Antibody design against major sperm protein: worked problems

Target, major sperm protein isoform alpha from Rhabditida: MAQSVPPGDINTQPSQKIVFNAPYDDKHTYHIKITNAGGRRIGWAIKTTNMRRLSVDPPCGVLDPKEKVLMAVSCDTFNAATEDLNNDRITIEWTNTPDGAAKQFRREWFQGDGMVRRKNLPIEYNL
Starting antibody, heavy chain (H:) then light chain (L:), each numbered sequentially from its first residue: VH: QVQLVQSGAEVKKPGASVKVSCKASGYTFTEYKMHWVRQAPGQRPEWMGWIFPLDGDTKYSQKFQDRVNLTRDTSASTVFMELINLRFEDTAIYYCIRFMEDAPWGQGTLVTVSS VL: EIVLTQSPLSLPVTLGQPASISCRSSQDLSDLDGQSYLNWFQQRPGQSPRRLIYKGSIRASGVPDRFSGSGSGTDFTLRISRVEAEDIGVYYCMQSFTEPFTFGQGTRLEIK

Co-folded model of the target and the binder:
Amino acid sequence: MAQSVPPGDINTQPSQKIVFNAPYDDKHTYHIKITNAGGRRIGWAIKTTNMRRLSVDPPCGVLDPKEKVLMAVSCDTFNAATEDLNNDRITIEWTNTPDGAAKQFRREWFQGDGMVRRKNLPIEYNL
Amino acid sequence: QVQLVQSGAEVKKPGASVKVSCKASGYTFTEYKMHWVRQAPGQRPEWMGWIFPLDGDTKYSQKFQDRVNLTRDTSASTVFMELINLRFEDTAIYYCIRFMEDAPWGQGTLVTVSS
Amino acid sequence: EIVLTQSPLSLPVTLGQPASISCRSSQDLSDLDGQSYLNWFQQRPGQSPRRLIYKGSIRASGVPDRFSGSGSGTDFTLRISRVEAEDIGVYYCMQSFTEPFTFGQGTRLEIK
């Protein structure tokens, strides 16, 4: 079955972390370019650790081999002196799409027995 | 006080092309995608695509991929939308939009295609 | 691509009365964390649209609290608790869940 094959790699730019710079009394946006480096169409989706502070656009999609998406990550205003800055991250999850499926994201692809791969991008808040 | 200021209305004949500009101010131009949407009379708005001004990368909706070209001039903080081989049904108001955060829209540019 | 269907398409209303606009999506707009990526935009006559609601229910900055959004998954509602004259215009739902982003047909809100 197509979903029993492990999904290939993705590349991200940046590859290591997301960085926001002070001051945090205004909103900030950072961009991540996600590229399907594997040989099969994938569905991809985002999880965040702080849904109150962090927003993403878009949160999910479908990528053919070599295709890319530019995902924006926004940080709302917050009080850096009082809030925990040490454990925020964006997690990219991806899986193969079923053979013959339309190029249309389905969250059910992440709820079955198929393999889901994950990549964490920690968030660094410079003060 | 983000502002997106577009070029003025255009009247074109079928088969011609149009190039609409969108000048941005009040934010760091290179750090945000700029999207384009059009709205024909009596129709729902249609997303056309985006450009990322930092590197000039683009993505287009399949409907417009053969006819739209997005470019930018980073020194002028301006994006351009060119639509070629115009048809009567391309008559619409064309908007630039920065969707993130407050989601500001330009004021719109009416493009009328008539013979 | 994802189809959004609004109803009603025309909504006559008496000033001071509530109004509700429905938007149904051809597919679930929820991310893996359960957040729905449905936006509501208001377009007043002669003006550009402005965002009222994002993530299904969160009011954008500067939007009066008489506007509220509800629903999740495939069914969403924009509610105006007491319609004012300045609320006349066309309302669009829009999904920012996955590209290509798509809009509903619009609902024209008019005073009776």

Every structure here is modelled, and every gain, loss or neutral effect is a computed estimate, not a measurement.

1. Problem: The starting design is the first incumbent, meaning the best design so far. In CDR-L3, a candidate makes the change L:E99L, acidic to greasy. What happens? Solution: The change is predicted to impair binding strongly, so the incumbent stays. L:E99 only grazes P58 and V69 on the target. With leucine, the model no longer settles on a trustworthy complex, so no new contacts can be read. Two greasy neighbours might seem to invite leucine, and the contacts don't explain why it fares so badly.

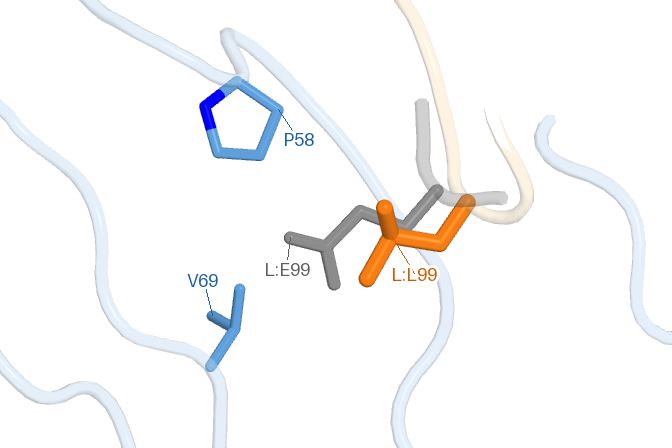
Close-up of L:E99L, old side chain gray and new one orange, near target residues P58 and V69 in blue, with the variant laid onto the earlier design's pose. Dashes in these pictures mark polar contacts in a single prediction; the text counts only contacts that most of the models share.

2. Problem: In CDR-H2, the next candidate carries H:F52I, which trades an aromatic ring for a smaller branched chain. Does the site accept it? Solution: No: binding is predicted to be strongly impaired, and H:F52 is kept. In the incumbent this phenylalanine lies against target residues H31 and L70. The isoleucine version gives no reliable placement. A likely reason is the loss of the flat ring, which can cover both neighbours at once.

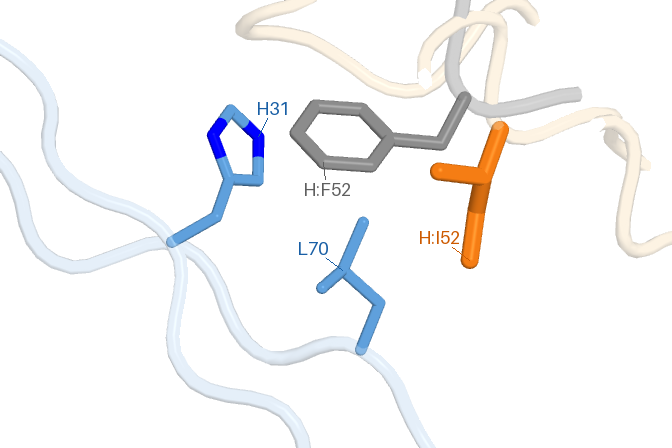
Close-up of H:F52I beside target residues H31 and L70.

3. Problem: Three changes arrive together: H:F99N and H:D102S in CDR-H3, and L:S30R in CDR-L1. How does the set fare? Solution: Together they are predicted to impair binding strongly, and none is carried forward. The original residues are only marginal neighbours of the target: H:F99 is near D57, H:D102 near K27 and L:S30 near R107. The modelled complex becomes too uncertain to interpret. Such light contacts don't account for so large a loss, and the set can't show which change is responsible.

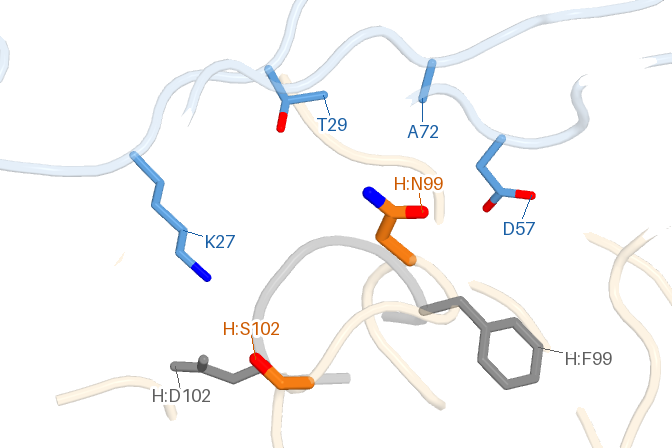
Close-up of H:F99N and H:D102S near target residues K27, T29, D57 and A72, with the variant laid onto the earlier design's pose.

4. Problem: A single change in CDR-L1, L:Q35F, replaces a polar side chain with a bulky aromatic one. Is that a gain? Solution: It is predicted to impair binding, a plain loss though not among the largest, and the glutamine stays. Both side chains rest on target M51, so the local contact survives. What disappears is nearby, where L:L32 no longer touches target F110. Perhaps the larger ring disturbs its neighbours in the loop.

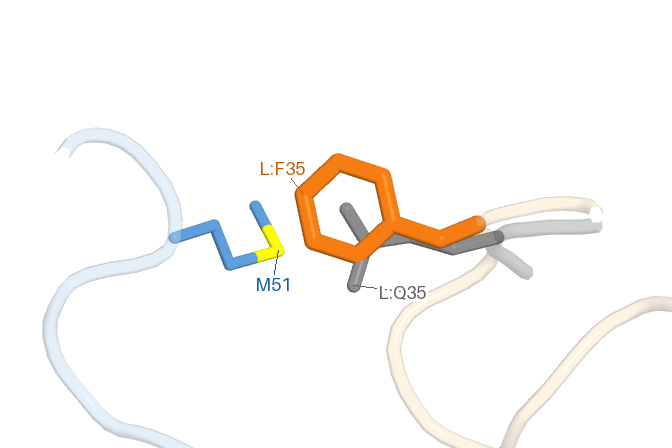
Close-up of L:Q35F at target residue M51.

5. Problem: The next candidate tests L:L32R, also in CDR-L1, putting a long, positively charged chain where a greasy one was. What follows? Solution: Binding is predicted to be strongly impaired, and the incumbent is unchanged. L:L32 sits among target residues A45, K47, E93 and F110. With arginine, the model can't place the complex dependably. The probable reason is that a charged group is poorly suited to a spot lined partly by nonpolar A45 and F110.

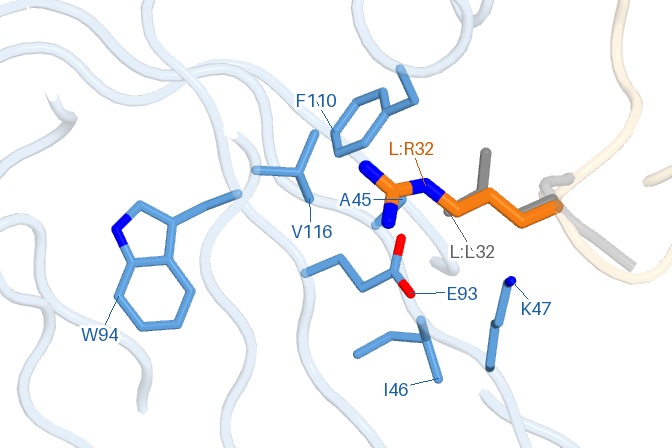
Close-up of L:L32R among target residues including A45, K47, E93 and F110, with the variant laid onto the earlier design's pose.

6. Problem: L:S30Y gives CDR-L1 a large aromatic side chain in place of a very small one. Does the extra surface help? Solution: This change, too, is predicted to impair binding strongly, so serine remains. L:S30 comes only just within reach of target R107, and the tyrosine version yields no dependable contacts. Bulk may be the difficulty. That would also fit L:S30R, which failed earlier in company with two other changes.

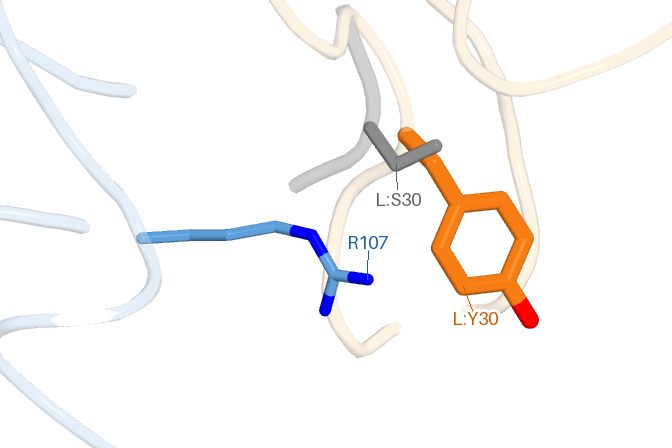
Close-up of L:S30Y near target residue R107, with the variant laid onto the earlier design's pose.

7. Problem: In CDR-H2, H:W50V swaps the largest side chain for a small one. How much does that matter? Solution: The change is predicted to leave binding about the same, and the incumbent keeps its tryptophan. H:W50 lies on target L70, while valine has no lasting contact. Elsewhere, H:D57 now reaches L70 and L:E99 settles on P58, but H:F52 leaves L70 and H:E101 loses its hydrogen bond to T29. These gains and losses may roughly cancel.

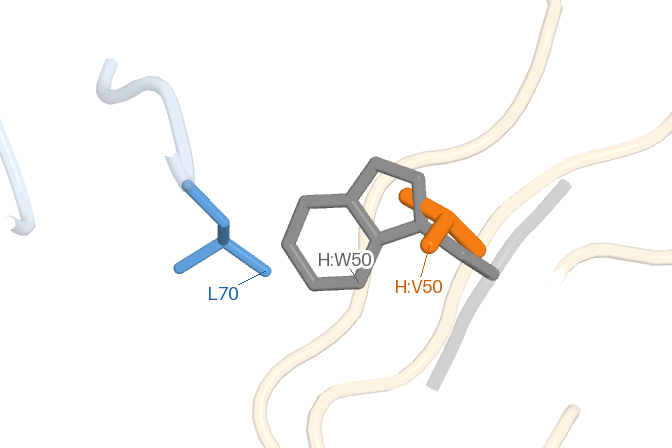
Close-up of H:W50V beside target residue L70.

8. Problem: L:F97L, in CDR-L3, exchanges an aromatic ring for a smaller greasy chain. Better or worse? Solution: It is predicted to improve binding, and leucine enters the new incumbent. The contacts alone would not suggest this: L:F97 touches target residues P59, C60 and F105, whereas L:L97 keeps only C60. Perhaps the smaller side chain fits with less crowding, though the model doesn't show that directly.

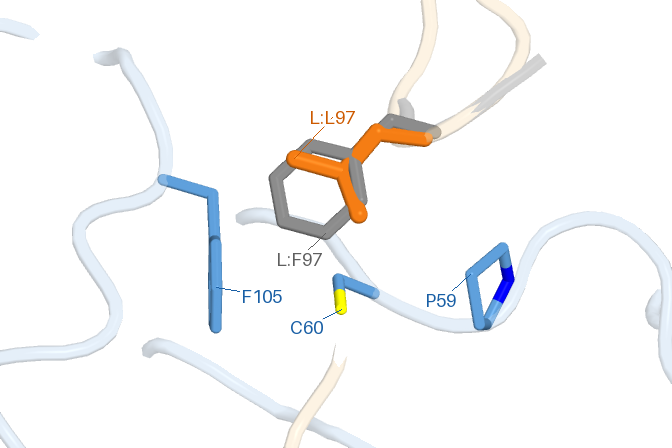
Close-up of L:F97L near target residues P59, C60 and F105.

9. Problem: Three light-chain changes come as a set: L:D28L and L:Q35R in CDR-L1, and L:K55Q in CDR-L2. What is the result? Solution: The set is predicted to impair binding strongly, and the incumbent holds. It gives up L:D28 beside target R107, L:Q35 against M51, and a hydrogen bond from L:K55 to S55. No reliable arrangement replaces them. Removing an acid next to an arginine could hurt, but the three effects can't be separated.

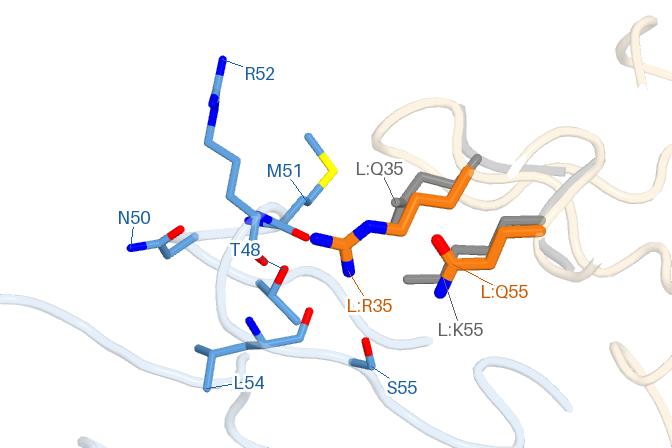
Close-up of L:Q35R and L:K55Q near target residues including M51 and S55, with the variant laid onto the earlier design's pose.

10. Problem: Another set combines H:F52D in CDR-H2, H:M100H in CDR-H3 and L:L97F, which restores the original CDR-L3 residue. Does it compete? Solution: It is predicted to impair binding strongly, so nothing is adopted. In the incumbent, H:F52 covers target residues H31 and L70, H:M100 touches A72 and L:L97 meets C60. The model finds no secure replacement for these contacts. An acid facing greasy L70 is a plausible problem, but this set doesn't isolate it.

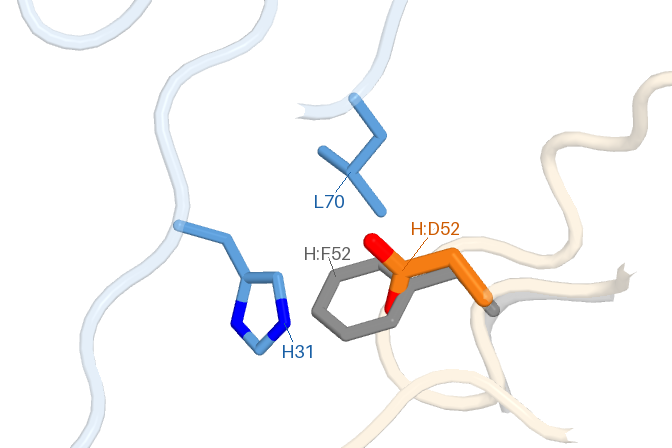
Close-up of H:F52D near target residues H31 and L70, with the variant laid onto the earlier design's pose.

11. Problem: The next candidate joins H:T28N in CDR-H1, H:F99R in CDR-H3 and L:D33L in CDR-L1. What does the combination do? Solution: It is predicted to improve binding, and all three changes move into the incumbent. H:R99 forms hydrogen bonds to target residues T29 and S74, despite sitting near the like-charged K27. L:L33 still rests on K47 and M51 but loses a hydrogen bond to the T48 backbone. H:N28, like the threonine before it, has no steady contact. H:K59 and L:Q27 gain hydrogen bonds to the backbones of K68 and F105, L:I2 reaches Q104, and L:K55 loses its bond to S55. The added polar contacts may help, but no single change can claim the credit.

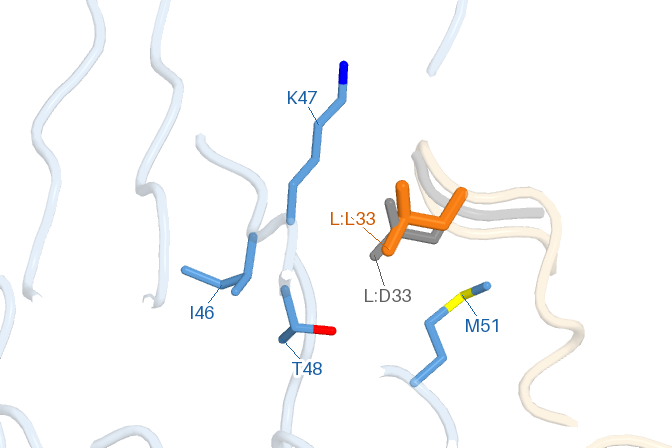
Close-up of L:D33L near target residues I46, K47, T48 and M51.

12. Problem: Now H:R99L in CDR-H3, L:L33D in CDR-L1 and L:E99A in CDR-L3 are made together. Does the design tolerate them? Solution: No, binding is predicted to be strongly impaired, and the incumbent stands. The set removes H:R99, with its hydrogen bonds to target residues T29 and S74, and L:L33, which lies on K47 and M51. L:E99 had only slight contact with P58 and V69. Leucine can't replace arginine's hydrogen bonds, which may be part of the loss, but the shares remain unknown.

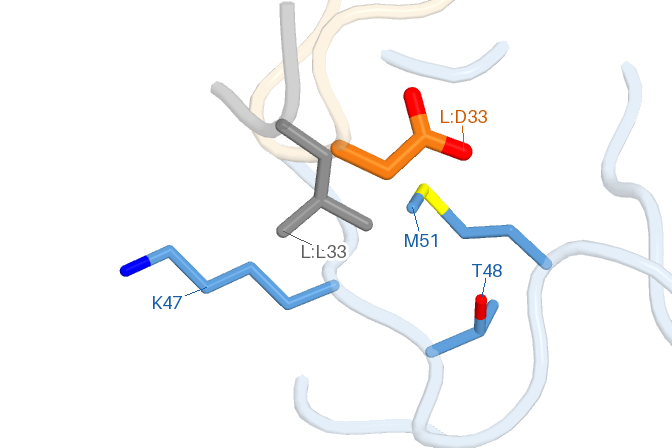
Close-up of L:L33D near target residues K47, T48 and M51, with the variant laid onto the earlier design's pose.

13. Problem: H:D57N, in CDR-H2, keeps nearly the same size and shape but removes the negative charge. Is shape enough? Solution: Apparently not: the change is predicted to impair binding, a plain loss, and aspartate stays. H:D57 forms salt bridges with target residues K33 and K68, while asparagine only brushes K33. H:K59 also loses its hydrogen bond to the K68 backbone, and L:I2 leaves Q104. The missing charge is the likeliest reason, since two lysines favour an acidic partner.

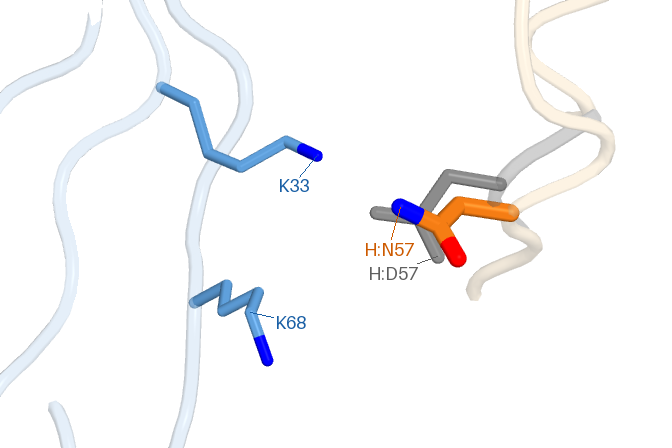
Close-up of H:D57N beside target residues K33 and K68.

14. Problem: H:D57F in CDR-H2, L:Y37S in CDR-L1 and L:L97F in CDR-L3 form the next set. How does it compare? Solution: It is predicted to impair binding strongly, and the incumbent is retained. The set gives up the salt bridges of H:D57 to target residues K33 and K68, the contact of L:Y37 with P59, and that of L:L97 with C60. The new complex can't be read with any assurance. Phenylalanine can't answer the lysines' charge, a likely contributor, though the changes aren't tested separately here.

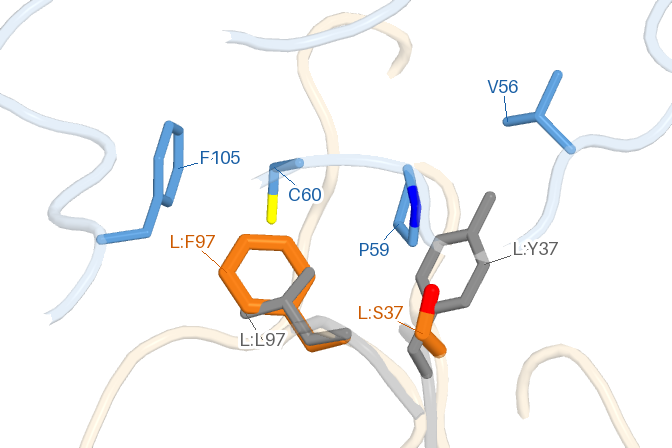
Close-up of L:L97F and L:Y37S near target residues V56, P59, C60 and F105.

15. Problem: H:E101P, in CDR-H3, replaces a flexible acid with a rigid, uncharged residue. What does the loop make of it? Solution: The change is predicted to improve binding strongly, and proline joins the incumbent. H:E101 sits near target D57, another acid, whereas H:P101 rests on K27. H:M100 now touches S55, D57 and A72. In exchange, H:R99 gives up its bond to S74 but also moves out of K27's like charge, and the L:E1 backbone loses a hydrogen bond to Q104. Relief from acid facing acid is a reasonable explanation.

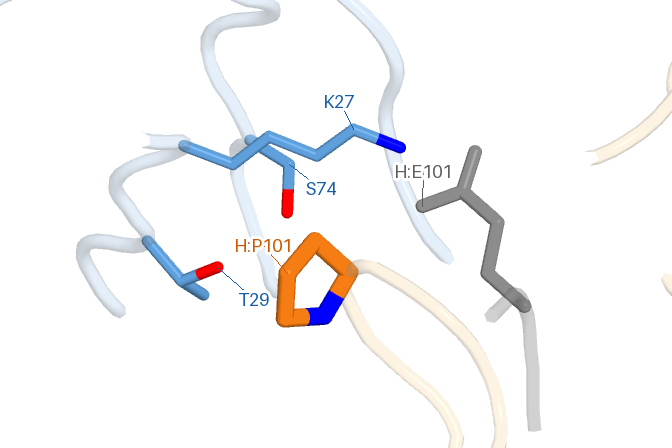
Close-up of H:E101P near target residues K27, T29 and S74, with the old binder laid onto the new pose.

16. Problem: H:K33R in CDR-H1, H:M100H in CDR-H3 and L:L33D in CDR-L1 are combined. Do they add up to a gain? Solution: They are predicted to impair binding strongly, and none is kept. Yet the modelled contacts look rich. H:R33 keeps its predecessor's contacts with target residues H31 and L70 and adds a salt bridge with D57. H:H100 loses S55 but gains a hydrogen bond to S74, and L:D33 recovers one to the T48 backbone. L:D28 pairs with R107, while L:K55 loses its bond to S55. The contacts don't explain the drop, a reminder that counting them is not enough.

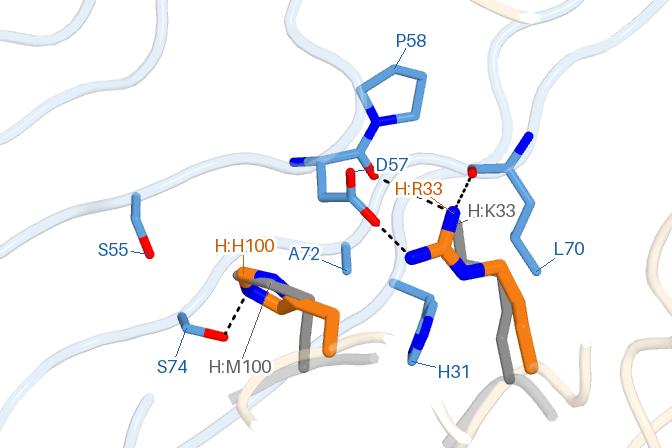
Close-up of H:K33R and H:M100H near target residues including H31, D57, L70 and S74.

17. Problem: H:F52D returns in CDR-H2, this time alone. Can an acid replace the ring here? Solution: It is predicted to impair binding strongly, so phenylalanine remains. H:F52 again lies against target residues H31 and L70, and the aspartate version has no dependable placement. The isolated change shows that H:F52D is damaging by itself in this incumbent. A small charged group probably can't replace a greasy ring over L70.

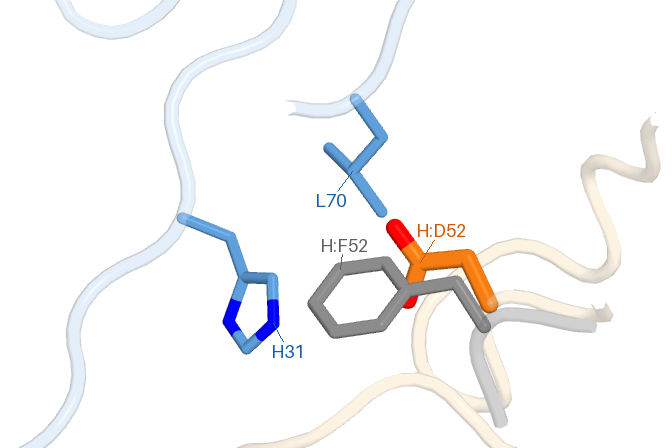
Close-up of H:F52D near target residues H31 and L70, with the variant laid onto the earlier design's pose.

The final design is the incumbent left by candidate 15. It carries H:T28N, H:F99R, H:E101P, L:D33L and L:F97L, and is predicted to bind far better than the start: VH: QVQLVQSGAEVKKPGASVKVSCKASGYNFTEYKMHWVRQAPGQRPEWMGWIFPLDGDTKYSQKFQDRVNLTRDTSASTVFMELINLRFEDTAIYYCIRRMPDAPWGQGTLVTVSS VL: EIVLTQSPLSLPVTLGQPASISCRSSQDLSDLLGQSYLNWFQQRPGQSPRRLIYKGSIRASGVPDRFSGSGSGTDFTLRISRVEAEDIGVYYCMQSLTEPFTFGQGTRLEIK

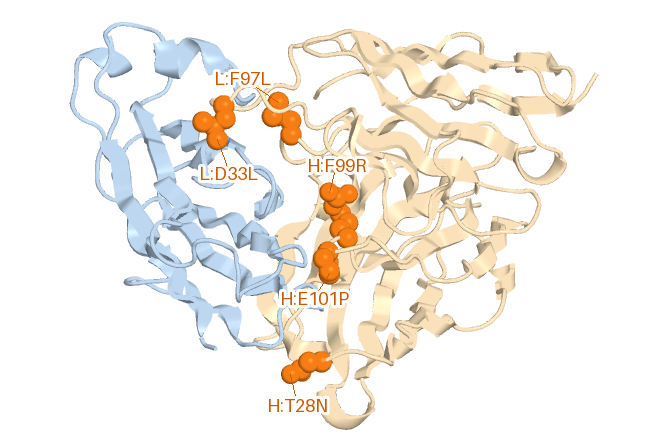
The whole final complex, target pale blue and binder pale orange, with the side chains that differ from the start shown as orange spheres.

What this target wants from a binder

On the heavy chain, the predictions favor an aromatic ring at H:52, over target residues H31 and L70; isoleucine and aspartate each fail there alone. They favor an acid at H:57, facing K33 and K68, because even the close mimic asparagine costs binding. At H:101 they favor proline over glutamate, which sits too near target D57. Arginine at H:99 pairs with that same D57 in the final model, but it arrived with other changes, so its own value is uncertain. H:50 is forgiving: tryptophan and valine score alike.

On the light chain, the predictions favor a greasy residue at L:32, near A45 and F110, and glutamine at L:35, against M51. Leucine beats phenylalanine at L:97, beside C60. Serine suits L:30, where tyrosine fails alone. Glutamate is best left at L:99, for reasons the contacts don't reveal. Leucine at L:33 came in with a winning set, and both sets that reversed it lost, but it is never tested alone.

What to avoid, then, is charge in the greasy spots, acid near D57, loss of the acid facing the lysines, and extra bulk at L:30 or L:35. Changes to H:33 and H:100 appear only within losing sets, so their separate effects remain open.